# Substitution variants of a minibinder against a Paraburkholderia ribosomal subunit interface protein

The target is the ribosomal subunit interface protein from Paraburkholderia.

Target sequence: MEISIHTSGLHLSRTESDALREHVHKRIKETFARIARRISHVTVHLEDVDGPRGGHAMHCLMKVGIGGATAALAQGRDRNLFALVNRVSACAAGNTLKRLKRRIDTAAFRRNSGLARDEQALSEQAREPSEPTV

Starting binder sequence: SMSLRGLFKKVMAETRKELKELRAFAKSKDLSKEDRKKARKKYRELRKEMISNRKWFKENLKAQ

A model of the two together, with the target as the first chain:
């Protein structure tokens, strides 16, 4: 499981930046430990949002690559950078599990559809072609 | 290097493809009634998730 961290506009000291990166790595490794073999990569974006509001609200987007499936997303906004990472990581884990379960269900639908089509073709034997798709 | 908006749009496009597949299974004559009902439930769940994520993105990122 590869972890990539991208930051933008965070005004952090060297010590603060090192602490943040260590926290992100630790949190993601803990959060995804049980399913790490199913995860190809985790991409974390942390951005301080500049704008007319002038607030130091930060955005986090976490993209979780799942082998052979649609990536899971989680996002959040918070003034506390460490709390933001914690909350978005938890959301990302939940979304990842939902996508893994959905992939299992979809594979079963494909398999059952193929079995029904095969069964119909066997009972018809050289009559005329039924629907030729999977 | 993909922006936050770009990453979000890519995942939403992939999610829409999944929804199309689930909707097709929900209507498939090749599946049992039970499997069609299960596919329809999964379709509704994923659709709700997608709408929620789009709403969050519009409320939190479009004006940034």
């Amino acid at each position: 499981m590869e972890i990539s961290i991208h930051t933008s506009g965070l005004h952090l000291s060297r010590t603060e930046s090192d602490a943040l990166r260590e926290h992100v790595h630790k949190r993601i490794k803990e959060t995804f430990a049980r399913i790490a073999r199913r995860i190809s990569h985790v991409t974390v974006h942390l951005e301080d949002v500049d704008g007319p509001r002038g607030g130091h609200a930060m955005h986090c987007l976490m993209k979780v690559g799942i082998g052979g499936a649609t990536a899971a997303l989680a996002q959040g906004r918070d003034r506390n950078l460490f709390a933001l990472v914690n909350r978005v990581s938890a959301c990302a884990a939940g979304n990842t599990l939902k996508r893994l379960k959905r992939r299992i269900d979809t594979a079963a639908f494909r398999r059952n559809s193929g079995l029904a089509r095969d069964e119909q073709a066997l009972s018809e034997q050289a009559r005329e072609p039924s629907e030729p798709t999977v | 290097s993909m922006s936050l908006r770009g990453l979000f749009k890519k995942v939403m496009a992939e999610t829409r493809k999944e929804l199309k597949e689930l909707r097709a299974f929900a209507k498939s004559k090749d599946l049992s009634k039970e499997d069609r009902k299960k596919a329809r439930k999964k379709y509704r769940e994923l659709r709700k998730e997608m709408i929620s994520n789009r709403k969050w993105f519009k409320e939190n990122l479009k004006a940034q």

All structures and effects reported here are computed predictions rather than measurements, and real binding may differ.

## 1. D35->M

Binder D35, in helix 2, hydrogen-bonds to target N112. Replacing it with methionine is predicted to be neutral, and the starting design remains the baseline. M35 rests against target A108, F109 and N112, so added nonpolar contact may roughly offset the lost hydrogen bond.

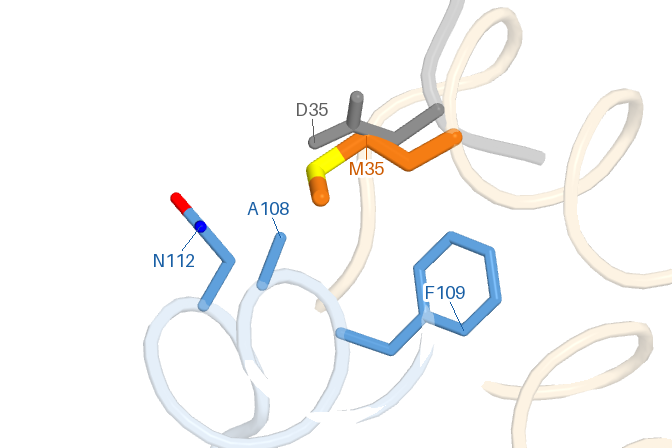
D35->M, with the old side chain in gray, the new one in orange, and target A108, F109 and N112 in blue. Throughout, dashed lines are the polar contacts of just the one model drawn; the text goes by what most predictions agree on, which may be fewer bonds.

## 2. E18->Q

In helix 1, binder E18 forms a salt bridge with target R99, and glutamine keeps its shape without its charge. The substitution is predicted to impair binding severely. The variant has no reliable placement on the target, which suggests that the negative charge facing the arginine matters.

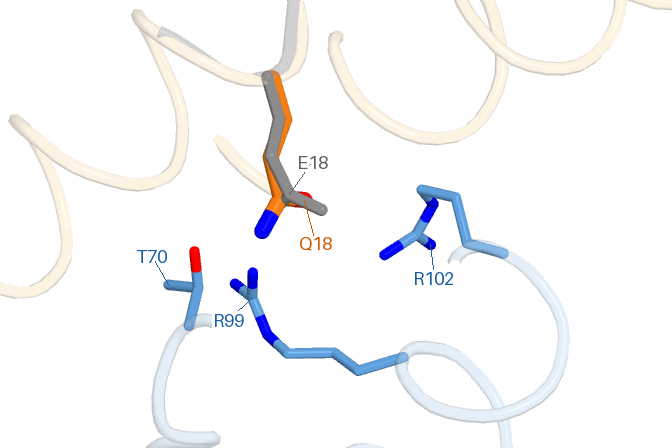
E18->Q overlaid on the baseline pose, with target T70, R99 and R102.

## 3. E14->H/F25->W

Both substitutions lie in helix 1, where binder E14 contacts target T70 and binder F25 lies against target F109 and R110. The pair comes out far behind in the prediction. No dependable complex emerges, and the cause could be the lost charge, the larger ring or both.

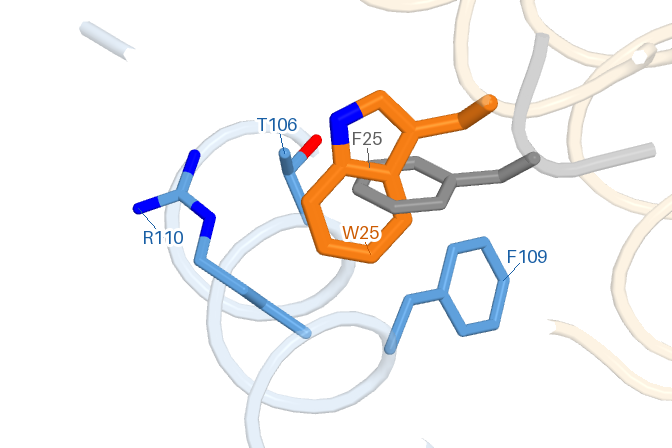
F25->W beside target T106, F109 and R110.

## 4. V11->R

Binder V11, in helix 1, makes a hydrophobic contact with target L73. Arginine here is predicted to be strongly deleterious, leaving the binder's position uncertain. A long, charged side chain probably cannot fit where the small valine meets the target's sheet.

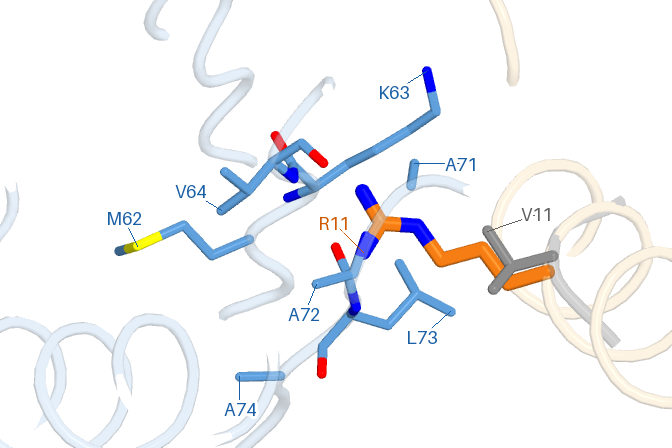
V11->R overlaid on the baseline pose, near target K63, A71 and L73.

## 5. E49->Y

Binder E49 reaches from helix 2 to form a salt bridge with target R99. With tyrosine in its place, the design falls far behind in the prediction and lacks a well-defined binding mode. The target arginine appears to favor acidic partners from both binder helices, although the bulk of the ring may also contribute.

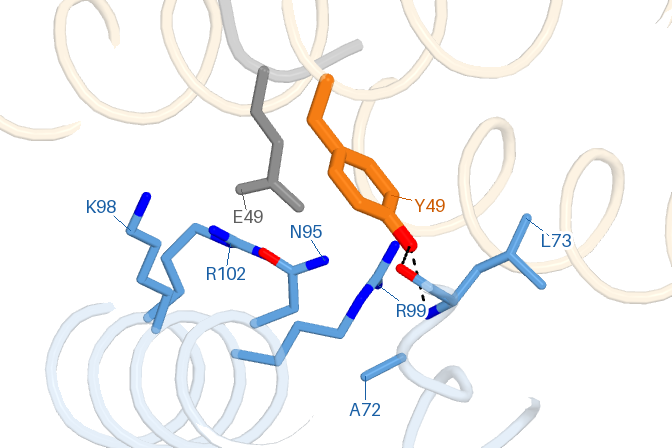
E49->Y with target N95, K98, R99 and R102.

## 6. W56->K

Binder W56, late in helix 2, lies over target Q75 and G76. Lysine is predicted to improve binding, and this variant becomes the baseline. K56 keeps the contact with target Q75, while binder L4, L7 and F8 gain contacts with target H59, T43 and L61, respectively. Removing the bulky ring may let helix 1 settle more closely onto the sheet.

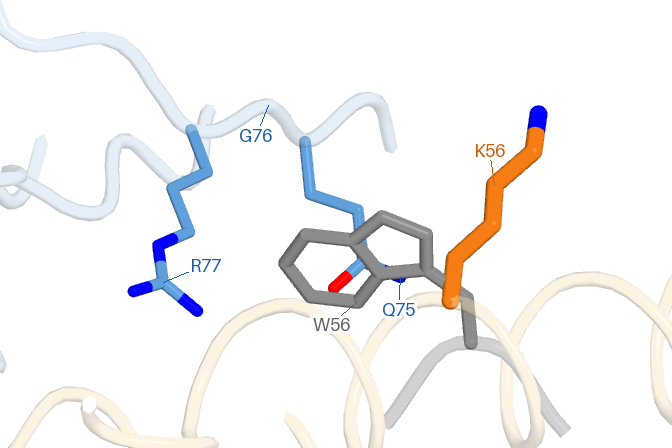
W56->K beside target Q75, G76 and R77.

## 7. D35->W

In this baseline, binder D35 touches target F109 and hydrogen-bonds to N112. The tryptophan variant comes out behind in the prediction and is not kept. W35 contacts target A108, F109 and N112 and retains a hydrogen bond to the last, but binder E14, D30 and L31 lose packing against target T70, R117 and F109, respectively. Since methionine is tolerated here, the rigid bulk of tryptophan is a likelier cause than the loss of charge.

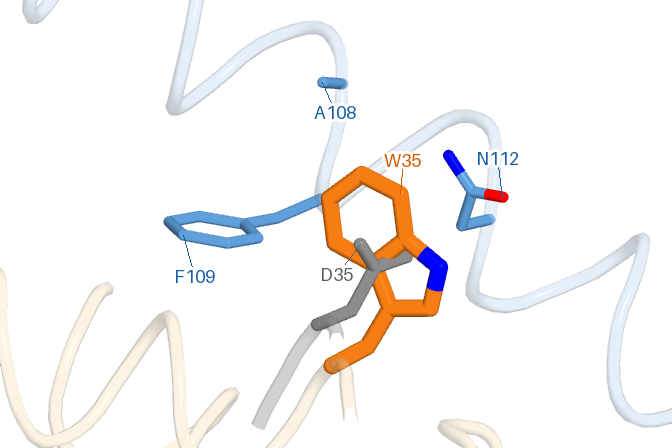
D35->W with target A108, F109 and N112.

## 8. L7->N

Binder L7, in helix 1, sits against target T43, H45, L61 and K63 on the sheet. Asparagine is predicted to be beneficial and is carried forward with W56->K. N7 hydrogen-bonds to target H45 and K63. Elsewhere, binder E18 gains a salt bridge with target R102, while binder F57 loses contact with target L61. This patch of sheet is largely polar, so an amide plausibly suits it better than a hydrocarbon.

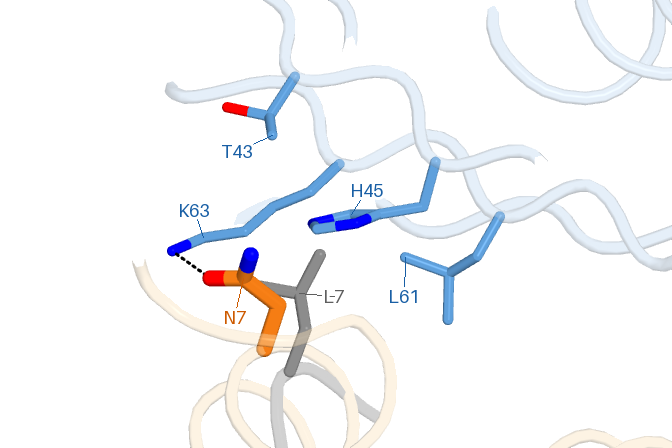
L7->N facing target T43, H45, L61 and K63.

## 9. R5->N

Binder R5, in helix 1, has no persistent contact with the target. Asparagine leaves predicted binding essentially unchanged, and the baseline stands. N5 likewise finds no regular partner, consistent with a position outside the interface.

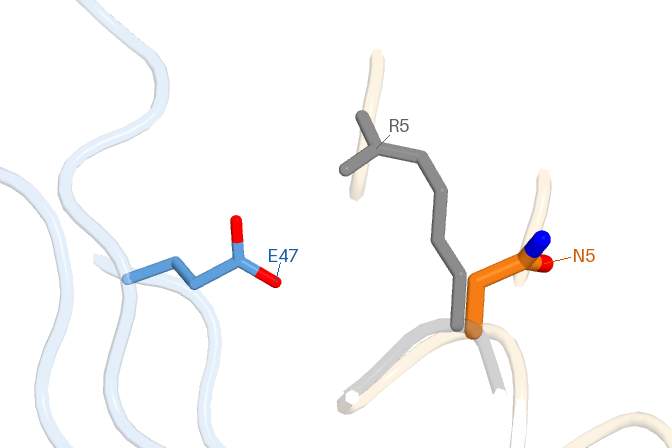
R5->N, with target E47.

## 10. E14->T

Binder E14 touches target T70 and hydrogen-bonds to the backbone of A71 in the same loop. Threonine is predicted to impair binding greatly, and no trustworthy pose results. The shorter, uncharged side chain probably cannot reach the loop as glutamate does. Loss of this glutamate may also contribute to the outcome of variant 3.

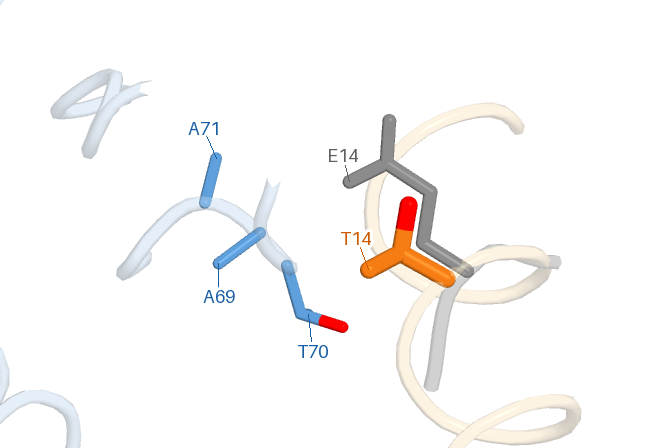
E14->T overlaid on the baseline pose, with target A69, T70 and A71.

## 11. L22->S

Binder L22, in helix 1, leans on target F109. The change to serine is predicted to be highly deleterious. S22 makes no lasting target contact, and binder L4, N7 and E14 lose packing against target E47, K63 and T70, respectively. Such distant effects suggest that leucine helps to seat the whole helix.

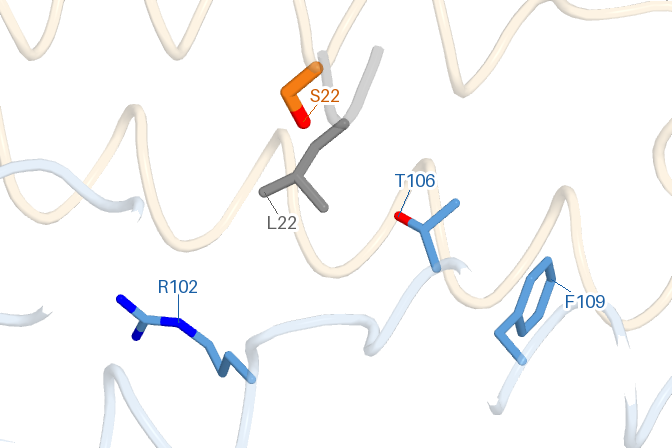
L22->S near target R102, T106 and F109.

## 12. S3->Q/K42->H

Binder S3, in the N-terminal loop, grazes target H45, and binder K42, in helix 2, forms a salt bridge with target D105. Together the substitutions come out far behind in the prediction. Q3 only brushes target H6 and H45, while H42 contacts target D105 and T106 without a salt bridge. Binder E18 also loses its salt bridge with target R102. Weaker polar pairing along the target helix may be responsible, but neither substitution is tested alone.

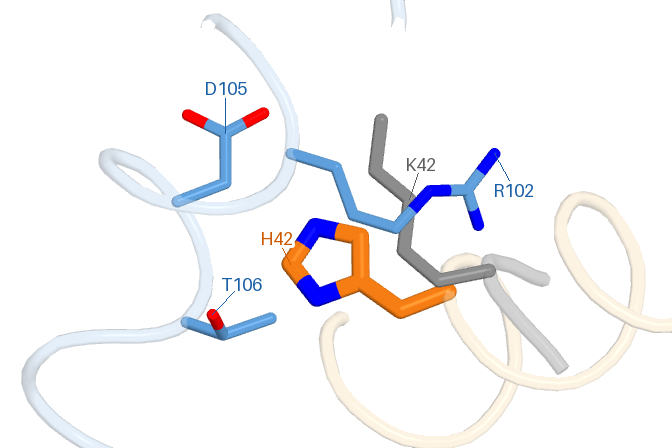
K42->H beside target R102, D105 and T106.

## 13. L4->E

At the start of helix 1, binder L4 nestles among target H45, E47, H59 and L61. Glutamate is predicted to impair binding sharply, and the binder can no longer be placed with confidence. The likely cost is lost hydrophobic packing, compounded by a negative charge next to target E47.

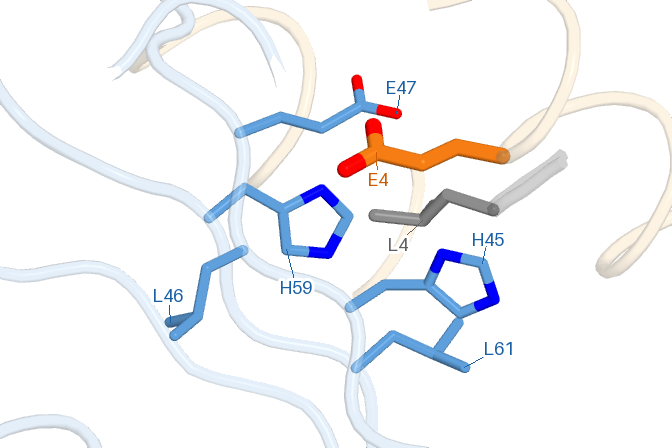
L4->E overlaid on the baseline pose, with target H45, E47, H59 and L61.

## 14. K42->N/N53->Q

In helix 2, binder K42 pairs with target D105, and binder N53 has a backbone hydrogen bond with target Q75. This variant comes out ahead in the prediction, and both substitutions join the baseline.

N42 hydrogen-bonds to target D105 and contacts R102. Q53 keeps the backbone bond, adds a side-chain hydrogen bond to target Q75 and reaches L73. Binder T15 also gains a hydrogen bond to target R99, although binder E14 loses its bond to the backbone of target A71. Either substitution could account for the gain, but a salt bridge at binder position 42 appears dispensable.

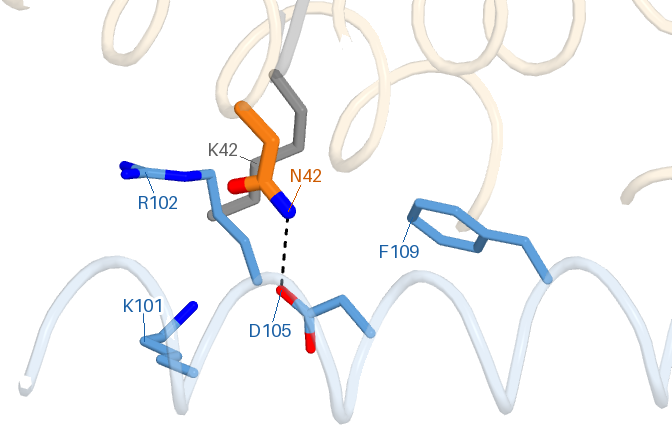
K42->N with target K101, R102, D105 and F109.

## 15. Q64->N

The binder's C-terminal residue, Q64, has no stable partner on the target. Shortening it to asparagine is predicted to be neutral, so the baseline is retained. N64 only skims target D50, probably too lightly to matter.

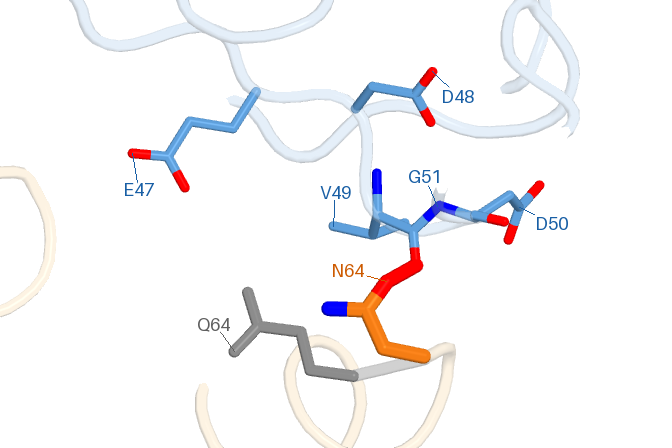
Q64->N near target D48, V49 and D50.

## 16. D30->G/Q53->D

Binder D30, in the loop between the helices, touches target S113 and forms a salt bridge with R117. Binder Q53 contacts target L73 and hydrogen-bonds to Q75. The variant comes out level in the prediction and is not carried forward.

G30 makes a backbone hydrogen bond to target S113, and D53 keeps the contact with target L73 and the backbone bond to Q75. The salt bridge to target R117 and the side-chain bond to target Q75 thus seem nonessential, unless opposing effects of the two substitutions cancel.

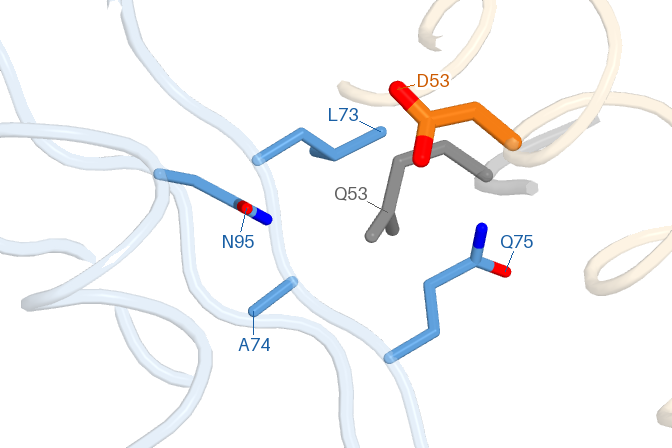
Q53->D beside target L73, A74, Q75 and N95.

## 17. E18->L

Binder E18 now hydrogen-bonds to target T70 as well as pairing with R99. Leucine is predicted to be severely deleterious. L18 contacts target A69 instead and the binder shifts, with L4 losing its packing against target H45 and L61, and binder N7 its hydrogen bond to target H45. Taken with variant 2, this suggests that the carboxylate holds the binder in register.

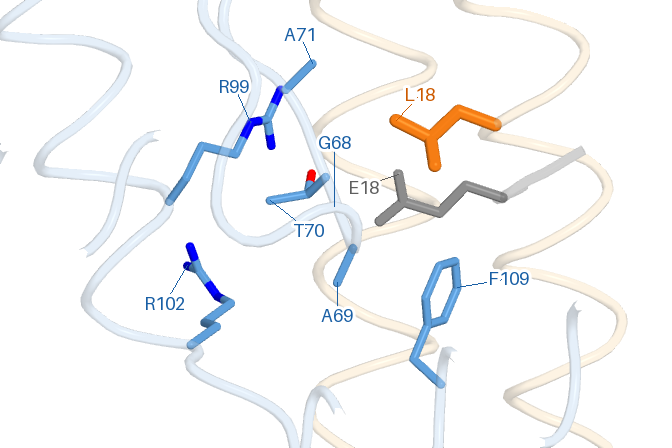
E18->L with target A69, T70, R99 and R102.

## 18. M2->E/T15->V

Binder M2, in the N-terminal loop, has a backbone hydrogen bond with target H45, and binder T15, in helix 1, hydrogen-bonds to target R99. The prediction puts this pair far behind the baseline. E2 makes only glancing contact with target H45 and K63, as does V15 with target R99, and binder D30 and L31 lose contact with target S113. Valine lacks the hydroxyl that engages the arginine, which offers one explanation, but the N-terminal change may matter as well.

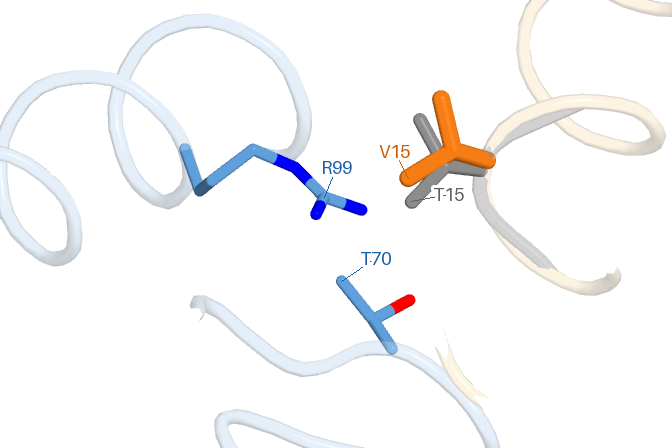
T15->V beside target T70 and R99.

## 19. N60->I

Near the end of helix 2, binder N60 hydrogen-bonds to target H59 and lies against both H59 and R77. Isoleucine is predicted to be neutral, and the baseline is unchanged. I60 still touches target H59, though binder L4 no longer does. Nonpolar contact may compensate for the hydrogen bond, or this site may contribute little.

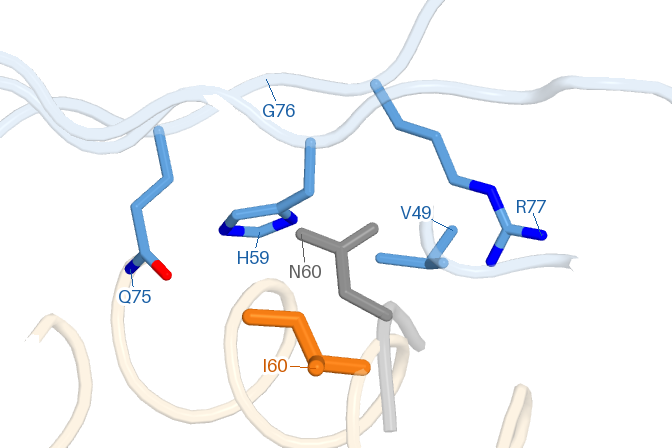
N60->I near target V49, H59 and R77.

## Final design and target preferences

The best design is variant 14, which carries L7->N/K42->N/N53->Q/W56->K. It comes out far ahead of the starting design in the prediction, with a confidently modelled interface.

Final binder sequence: SMSLRGNFKKVMAETRKELKELRAFAKSKDLSKEDRKKARKNYRELRKEMISQRKKFKENLKAQ

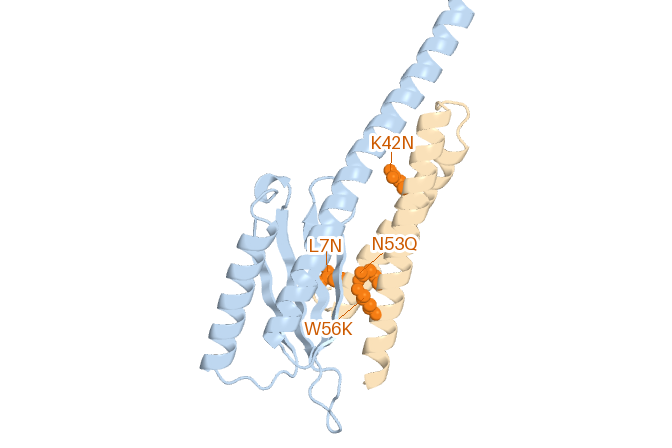
The final complex, with the target in pale blue, the binder in pale orange and the side chains that differ from the start as orange spheres.

Along the target helix, the predictions favor glutamates at binder positions 18 and 49, facing target R99 and R102. They also favor keeping threonine at 15 and a hydrogen-bonding asparagine at 42, opposite target D105, though both are varied only in pairs. Target F109 is best met by hydrophobic binder residues, including L22, F25 and L31, and the target loop at T70 by glutamate at binder position 14.

On the sheet, the predictions favor leucine at binder position 4, a small hydrophobic residue at 11, and asparagine at 7 to pair with target H45 and K63. Near target Q75, they prefer lysine to tryptophan at binder position 56 and accommodate glutamine or aspartate at 53.

The changes they disfavor are removing the acids at binder positions 14, 18 or 49, placing charge at 4 or 11, shrinking 22 to serine, and putting a large ring at 35. Binder positions 5, 60 and 64 tolerate the substitutions tried, with no predicted gain.